# Substitutions in a minibinder against RimI

The target is the ribosomal protein S18 acetylase RimI from Algoriphagus.

Target sequence: MLGTEIDFAKSTDLEQIESLFLEIIESIPYYNDLAKENEIKRYKKVELEFKLAEDPFSIISAKQDGKVIGFCFSRFDDFTIWLEWFGISPNHQRQGIAKLLLEKLDFSAEARKCHKIWCDTRTENKRSSDVLEKNGFSKIVEIKNHWYGQDFFLWQKFISK

Starting binder sequence: NSIFEYFDDELFYDYLEYSIEAFGEHKNSDDKFIAIFVKQIKRLAETKETRERVLKMLDELLESDEVDDEYKEVVRSYKKLFLKVVEEQN

Computed backbone of the complex, before any changes:
């Protein structure tokens, strides 16, 4: 919205993005210890640097007054976009920031001729499920005892030509 | 067809500029970064049209009076790697 800048992230954003990611994941009650440990390793600053080097559109940032308040991690895979993670600062919730991040992701998918974006959520993650449904994602299936021994929903959203 | 065929000039320039910036930050880093940059360059060099588009934009950066000398050195290094990858594919 007004005062919120949505852009593809640069290397200079990655320290703030990692810090925000850590703040969010440490506060999530439905992540087991194995999941937290592995996700924290997966998105360390150096891994985010590799991710940007591989695809400059793979990380989207939301900023207010130069401060990172949200992010979206994704990857391009055979003309689909896998939405890996999105997070919003606890202090900036309910301001439509998730929608702005997902709209930029839609733009990226369309520009690269991807026919869909898809992702998963833990079944306990009702906030993200709500955001996904409001932004055009449809539930495909529930996968029980999946990653880290937890239950997940698989989602997809088709992108118009 | 290459996905880059569908990029307008603004989007393609942004993609290339961000790629060059990442390269400049990590070109002297470990082999994993080098492998990532080579893989990215192979995608950019997949078609003759995209190769020519990249080289045109790199040359415009090198010829610009508005680009500082430090960034031009990064662009020259990137162009050198780009041309090496293109040559090795032939």
């Amino acid at each position: 919205m007004l005062g919120t800048e949505i852009d593809f992230a640069k290397s200079t954003d990655l320290e703030q993005i990692e810090s925000l990611f850590l703040e969010i994941i440490e506060s999530i009650p439905y992540y087991n210890d194995l999941a937290k440990e592995n996700e924290i390793k997966r998105y360390k600053k150096v891994e985010l640097e590799f991710k940007l080097a591989e695809d400059p559109f793979s990380i989207i940032s939301a900023k207010q007054d130069g401060k990172v308040i949200g992010f979206c991690f994704s990857r391009f895979d055979d003309f689909t976009i896998w939405l890996e993670w999105f997070g919003i600062s606890p202090n900036h919730q309910r301001q439509g920031i998730a929608k702005l991040l997902l709209e930029k992701l839609d733009f990226s998918a369309e520009a690269r001729k991807c026919h869909k974006i898809w992702c998963d959520t833990r079944t306990e993650n009702k906030r993200s499920s709500d955001v996904l449904e409001k932004n055009g994602f449809s539930k495909i299936v529930e996968i029980k005892n999946h990653w880290y021994g937890q239950d997940f929903f698989l989602w997809q959203k088709f992108i118009s030509k | 067809n290459s996905i880059f065929e569908y990029f307008d000039d603004e989007l393609f320039y942004d993609y290339l500029e961000y790629s060059i910036e990442a390269f400049g930050e990590h070109k002297n880093s470990d082999d994993k970064f080098i492998a990532i940059f080579v893989k990215q360059i192979k995608r950019l060099a997949e078609t003759k049209e995209t190769r020519e588009r990249v080289l045109k934009m790199l040359d415009e950066l090198l010829e610009s009076d508005e680009v500082d000398d430090e960034y031009k050195e990064v662009v020259r290094s990137y162009k050198k790697l780009f041309l090496k990858v293109v040559e090795e594919q032939n």

All structures and effects on binding are a model's predictions, presumably reasonable but not measured.

## Step 1: S19N+F33Y

The binder's S19 (helix 1) and F33 (helix 2) had no assignable contacts, because the starting design could not be placed reliably. The binder with S19N+F33Y was predicted to underperform this parent sequence. Its placement was also uncertain, leaving the loss unexplained.

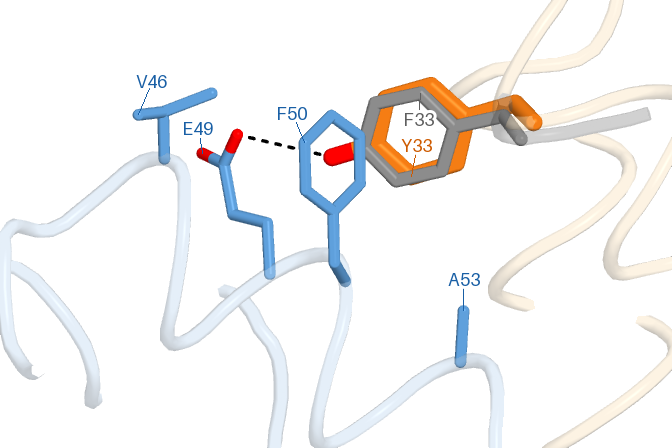
F33Y near target V46, E49, F50 and A53, with the old side chain gray, the new one orange and target residues blue. These views use one predicted model apiece and draw its polar contacts as dashes; some don't hold up in repeat predictions, and the text doesn't count them.

## Step 2: I3P+L11V

The binder's I3 (N-terminal loop) and L11 (helix 1) likewise had no known partners. The predicted outcome against the parent sequence was a gain, and both substitutions were kept. A defined pose emerged, with P3 against target F76 and R112, and V11 against target F57 and A111. Proline may have stiffened the loop, or valine may have fitted the nonpolar patch better.

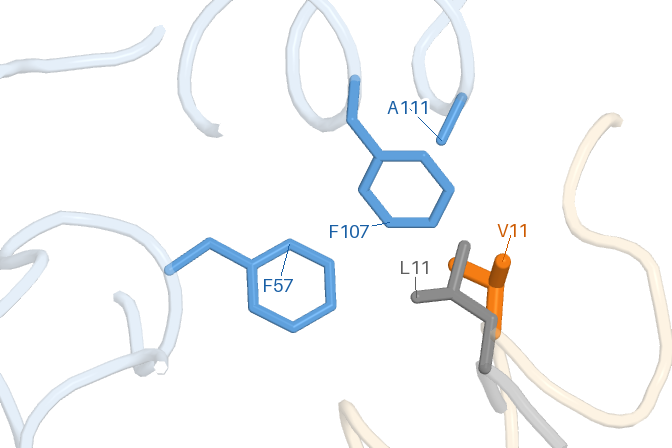
L11V near target F57, F107 and A111.

## Step 3: Y6D+S19Y

The binder's loop residue Y6 lay against target F79 and K113, while S19 grazed target P56. This variant was predicted to bind far worse and was discarded. No reliable pose remained. Aspartate may have removed useful aromatic packing, or the bulky Y19 may have crowded its surroundings.

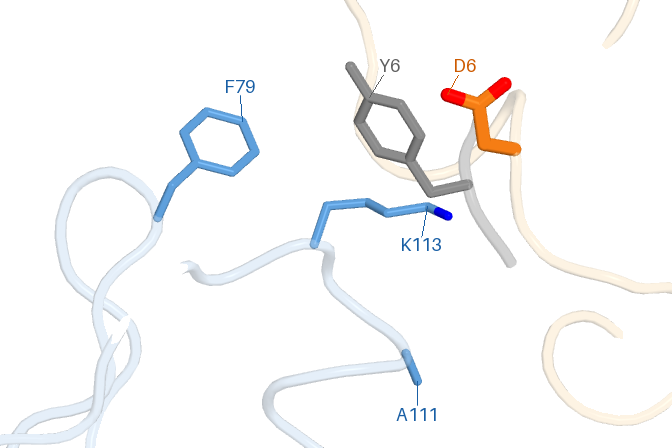
Y6D near target F79, A111 and K113.

## Step 4: N1I+K32V

The binder's terminal N1 rested on target F79, and K32 in helix 2 on target F50. Introducing N1I+K32V brought a steep decline in predicted binding. The pose became uncertain, obscuring the cause, although valine lacks the long carbon chain that lysine can lay across a ring.

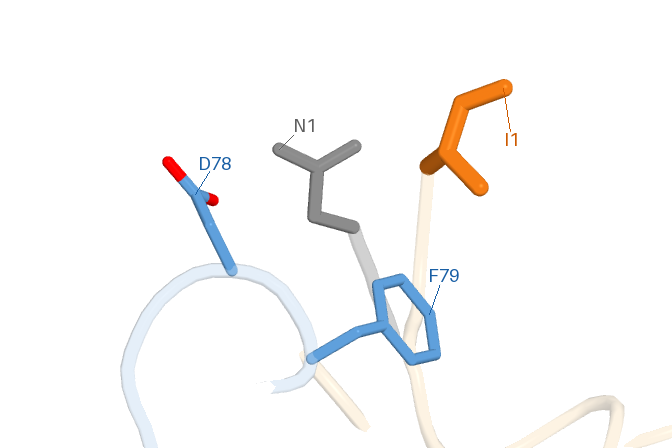
N1I near target D78 and F79, with the variant laid onto the earlier pose.

## Step 5: S29K+F33L

The binder's loop residue S29 had no lasting contact, whereas F33 touched target E49 and F50. With S29K+F33L included, the binder was expected to outbind the parent sequence, and replaced it. K29 remained unengaged, and L33 retained only target F50. Binder E21 gained a hydrogen bond to the target's S11 backbone, while binder Y18 left target P56. Leucine may suit this spot better than a ring, consistent with step 1, but neither substitution was isolated.

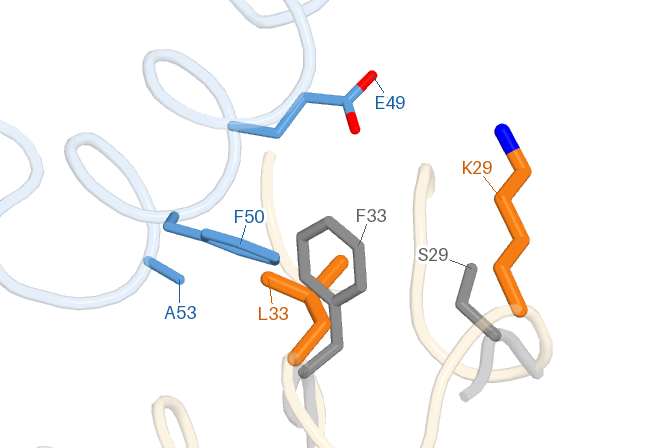
F33L and S29K, with target E49, F50 and A53.

## Step 6: Y15F+E21S

In binder helix 1, Y15 covered target P56 and F57, while E21 touched target K10 and hydrogen-bonded to target S11. The binder with Y15F+E21S was predicted to fall far short of the parent sequence. It could not be placed reliably. Serine was perhaps too short to preserve glutamate's bonds, and the missing tyrosine hydroxyl may also have mattered.

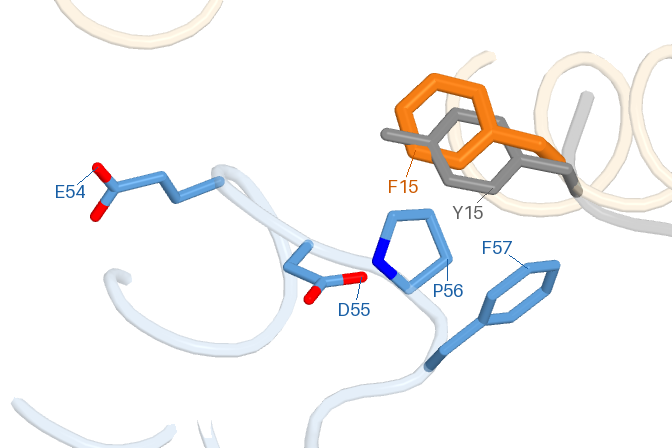
Y15F near target E54, D55, P56 and F57.

## Step 7: N1K+F7L

The binder's N1 now hydrogen-bonded to target D78, and its loop residue F7 lay against target A111 and R112. The computed outcome was a loss relative to the parent sequence. K1 merely brushed target F79. L7 kept both partners, but binder P3 lost target R112, suggesting a less well seated loop.

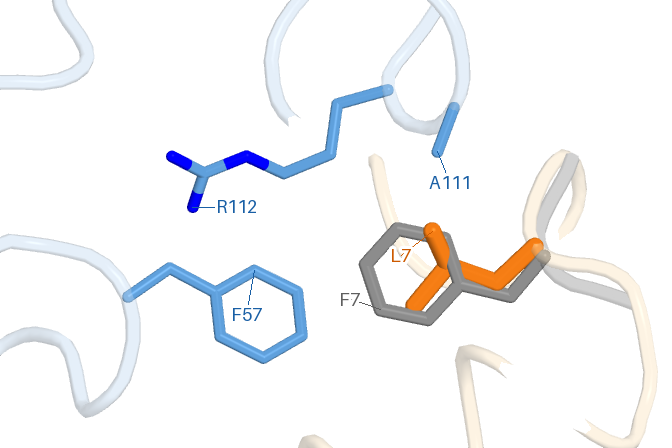
F7L near target F57, A111 and R112.

## Step 8: S2A+F7L

Here F7L was paired with a substitution at binder S2, which skimmed target F79. This variant was predicted to bind worse. A2 made no stable contact, L7 held only target R112, and binder N1 and P3 lost target D78 and R112, respectively. Two losses sharing F7L suggested that leucine replaced the ring poorly.

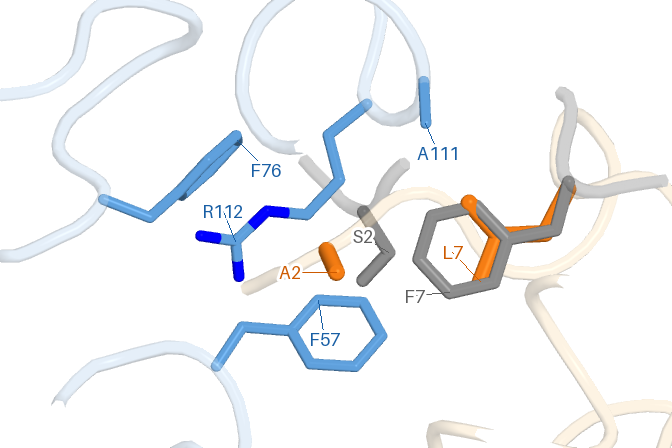
F7L and S2A, with target F57, F76, A111 and R112.

## Step 9: Y15H+E25L

The binder's Y15 sat over target P56 and F57, and E25 in the same helix touched target S11. Introducing Y15H+E25L produced a large decline in predicted binding. No dependable pose survived. Histidine offers less nonpolar surface than tyrosine, while leucine may have been ill suited to a polar neighbor.

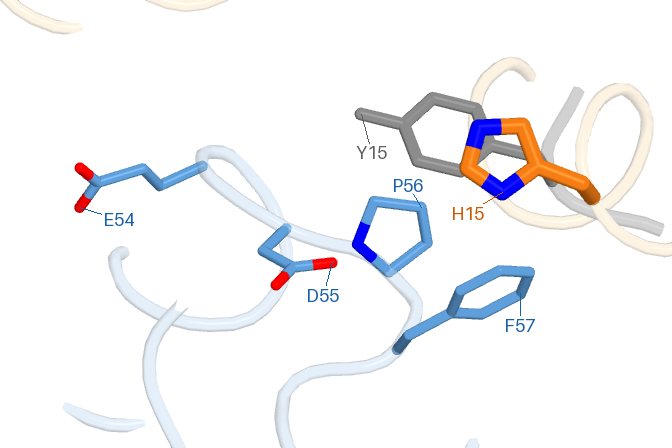
Y15H near target E54, D55, P56 and F57.

## Step 10: F7Y+F37M

The binder's F7 contacted target A111 and R112, and F37 in helix 2 met target A53. With F7Y+F37M, the binder was expected to underperform the parent sequence. M37 retained its partner, but Y7 lost target A111. Binder H26 gained a hydrogen bond to target S11, while binder E21 lost its bond to that backbone and N1 its bond to target D78. The added hydroxyl may have unsettled the loop.

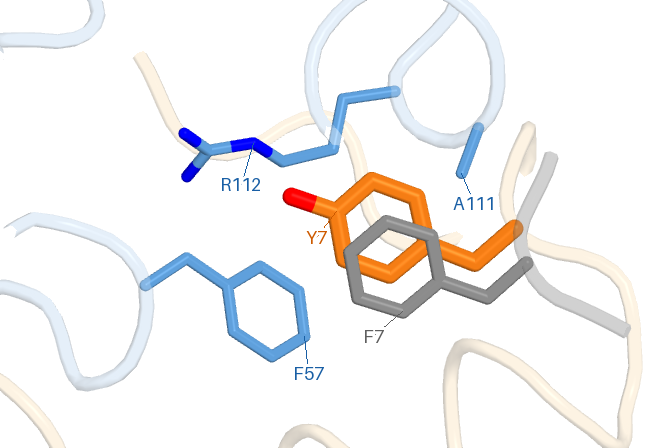
F7Y near target F57, A111 and R112.

## Step 11: Y15W+E25D

Binder Y15, against target P56 and F57, and E25, against target S11, were substituted again. The binder with Y15W+E25D was predicted to outbind the parent sequence by a wide margin, and succeeded it.

W15 lay against target A53 and P56 and hydrogen-bonded to the A53 backbone, while D25 made no persistent contact. The pose shifted: binder F4 and F7 reached target P56, and binder Y6 moved from target F79 to A111. Tryptophan combines a broad ring surface with an NH donor, which plausibly explains why it fared better than phenylalanine or histidine, although E25D may have contributed.

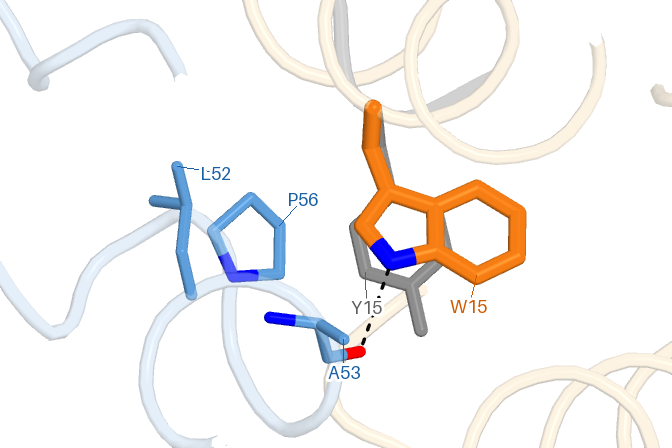
Y15W near target L52, A53 and P56, with the old binder laid onto the new pose.

## Step 12: Y18Q+I36L

The binder's Y18 (helix 1) touched target S11, L52 and A53 and hydrogen-bonded to the target's E49 backbone. Its I36 (helix 2) contacted target F50, A53 and E54. The predicted outcome against the new parent sequence was a heavy loss. L36 kept its partners, but Q18 moved to target F8 and P56, and the shifted pose pulled binder F4 and F7 off P56. Glutamine probably could not match tyrosine's reach and packing.

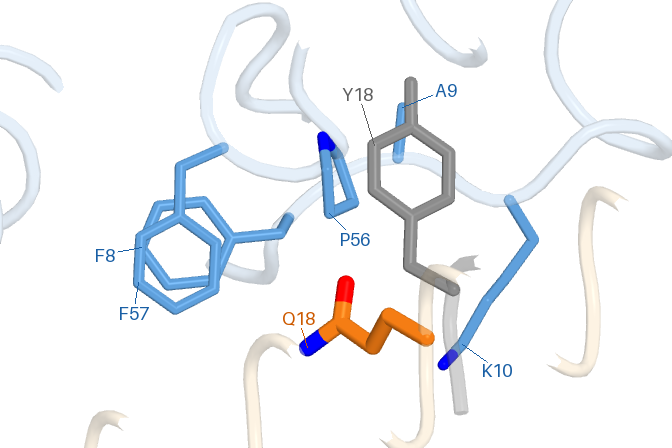
Y18Q near target F8, A9, K10, P56 and F57, with the old binder laid onto the new pose.

## Step 13: Y18N+I36V

The same binder residues, Y18 by target L52 and I36 by target F50, were shortened. This variant was predicted to bind worse. V36 preserved its contacts, while N18 hydrogen-bonded to target K10 and touched target P56. The pose shifted as in step 12, again suggesting that tyrosine anchored it.

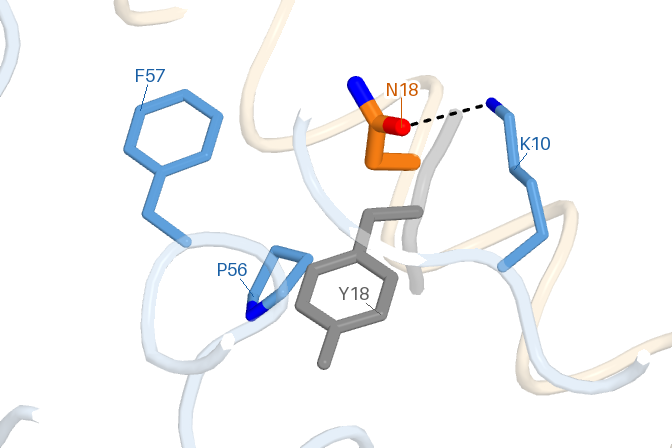
Y18N near target K10, P56 and F57, with the old binder laid onto the new pose.

## Step 14: D14L+Q89M

The binder's D14 (helix 1) grazed target K10, and Q89 (helix 4) had no regular partner. Introducing D14L+Q89M sharply reduced predicted binding. M89 stayed unengaged, whereas L14 reached target F8 and F57, and binder F4 and F7 left target P56. The new hydrophobic contact may have drawn the binder into a poorer pose.

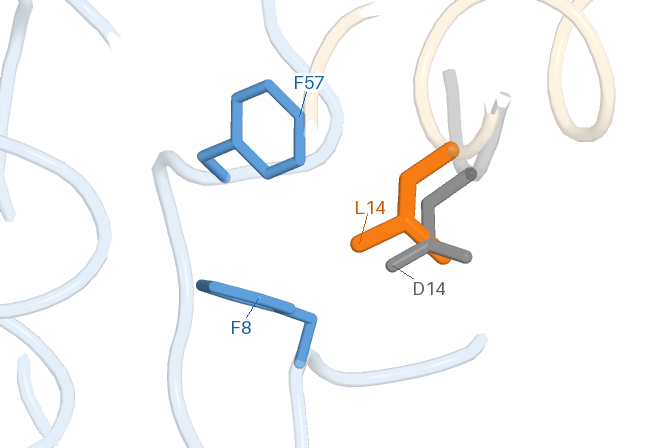
D14L near target F8 and F57, with the old binder laid onto the new pose.

## Step 15: N1A+F7D

The binder's N1 rested on target F79, and F7 on target P56 and F57. With N1A+F7D, the binder was expected to trail the parent sequence by far. A1 only brushed its partner, D7 disengaged, and in the shifted pose binder W15 traded its bond to the target's A53 backbone for one to D55. A carboxylate was probably a poor match for the nonpolar patch.

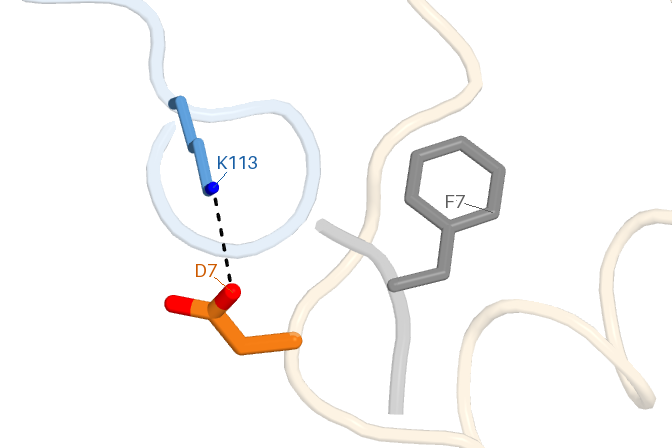
F7D with target K113, the old binder laid onto the new pose.

## Step 16: Y18N+K39R

The binder's Y18 held target L52 and the E49 backbone, while K39 in helix 2 had no stable partner. The binder with Y18N+K39R was predicted to underperform the parent sequence badly. N18 bonded to target K10, R39 formed a salt bridge with target E54, and the pose shifted. These polar contacts apparently could not compensate for the missing tyrosine.

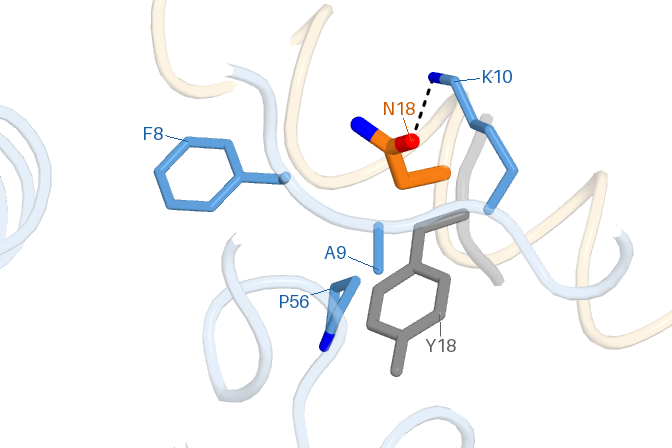
Y18N near target F8, A9, K10 and P56, with the old binder laid onto the new pose.

## Step 17: K32R+F37Q

The binder's K32 lay along target F50, and F37 against target A53. The computed outcome was a large loss against the parent sequence. R32 kept its partner and added a salt bridge to target E47, but Q37 scarcely reached target A53. Lost nonpolar packing or the pull of the new bridge may have caused the accompanying shift in pose.

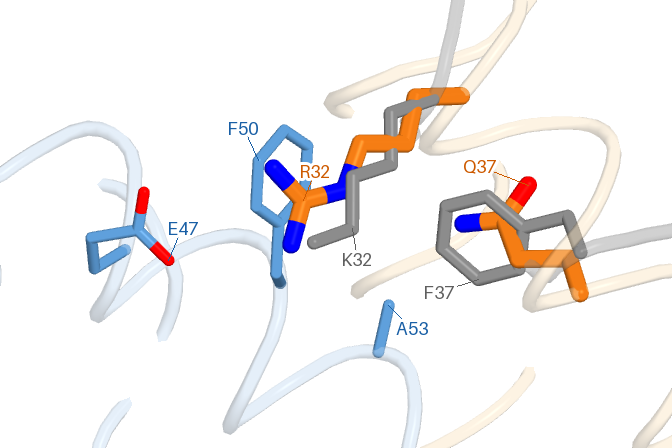
K32R and F37Q, with target E47, F50 and A53.

## Step 18: P3A+Y6H

The binder's P3 lightly touched target D55, F57 and R112, while Y6 lay against target A111, R112 and K113. This variant was predicted to bind far worse. A3 settled on target F76 and F79, H6 on target F79 and K113, and binder F4 and F7 left target P56. A more flexible backbone or a smaller ring may have let the loop slip.

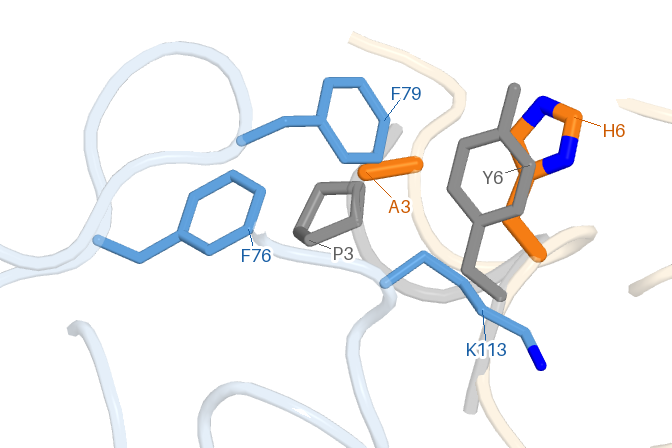
Y6H and P3A near target F76, F79 and K113, with the old binder laid onto the new pose.

## The resulting design

The best design came from step 11 and carried I3P+L11V+Y15W+E25D+S29K+F33L. It had a confidently modelled interface and was predicted to bind far better than the start.

Final binder sequence: NSPFEYFDDEVFYDWLEYSIEAFGDHKNKDDKLIAIFVKQIKRLAETKETRERVLKMLDELLESDEVDDEYKEVVRSYKKLFLKVVEEQN

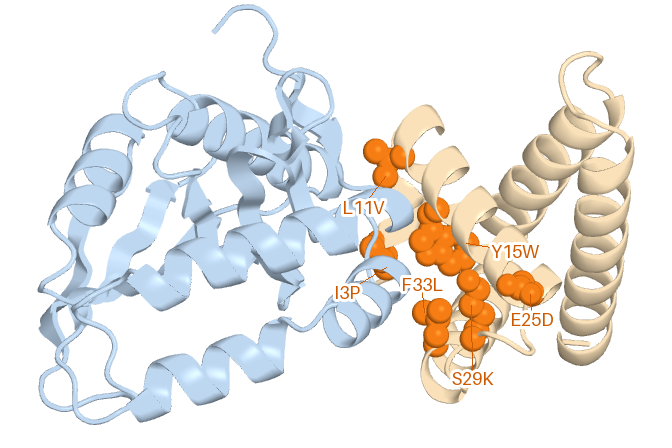
The final complex, with the target pale blue, the binder pale orange and substituted side chains as orange spheres.

## What the predictions favor

Because substitutions came in pairs, these preferences are inferences. The predictions favored nonpolar cover for target P56 and F57, supplied by binder F4, F7, V11 and W15, with tyrosine at binder position 6 against target A111, R112 and K113. Proline at position 3 may support that loop.

Large aromatics able to donate hydrogen bonds were favored at binder positions 15 and 18: tryptophan for the target's A53 backbone and tyrosine for its E49 backbone. In binder helix 2, K32, L33, I36 and F37 laid nonpolar surface over target F50 and A53, while Q40 bonded to the target's A53 and E54 backbone.

The predictions disfavored smaller or more polar replacements at binder positions 6, 7, 15, 18 and 37. Added salt bridges or hydrophobic contacts did not rescue variants whose pose moved binder F4 and F7 off target P56.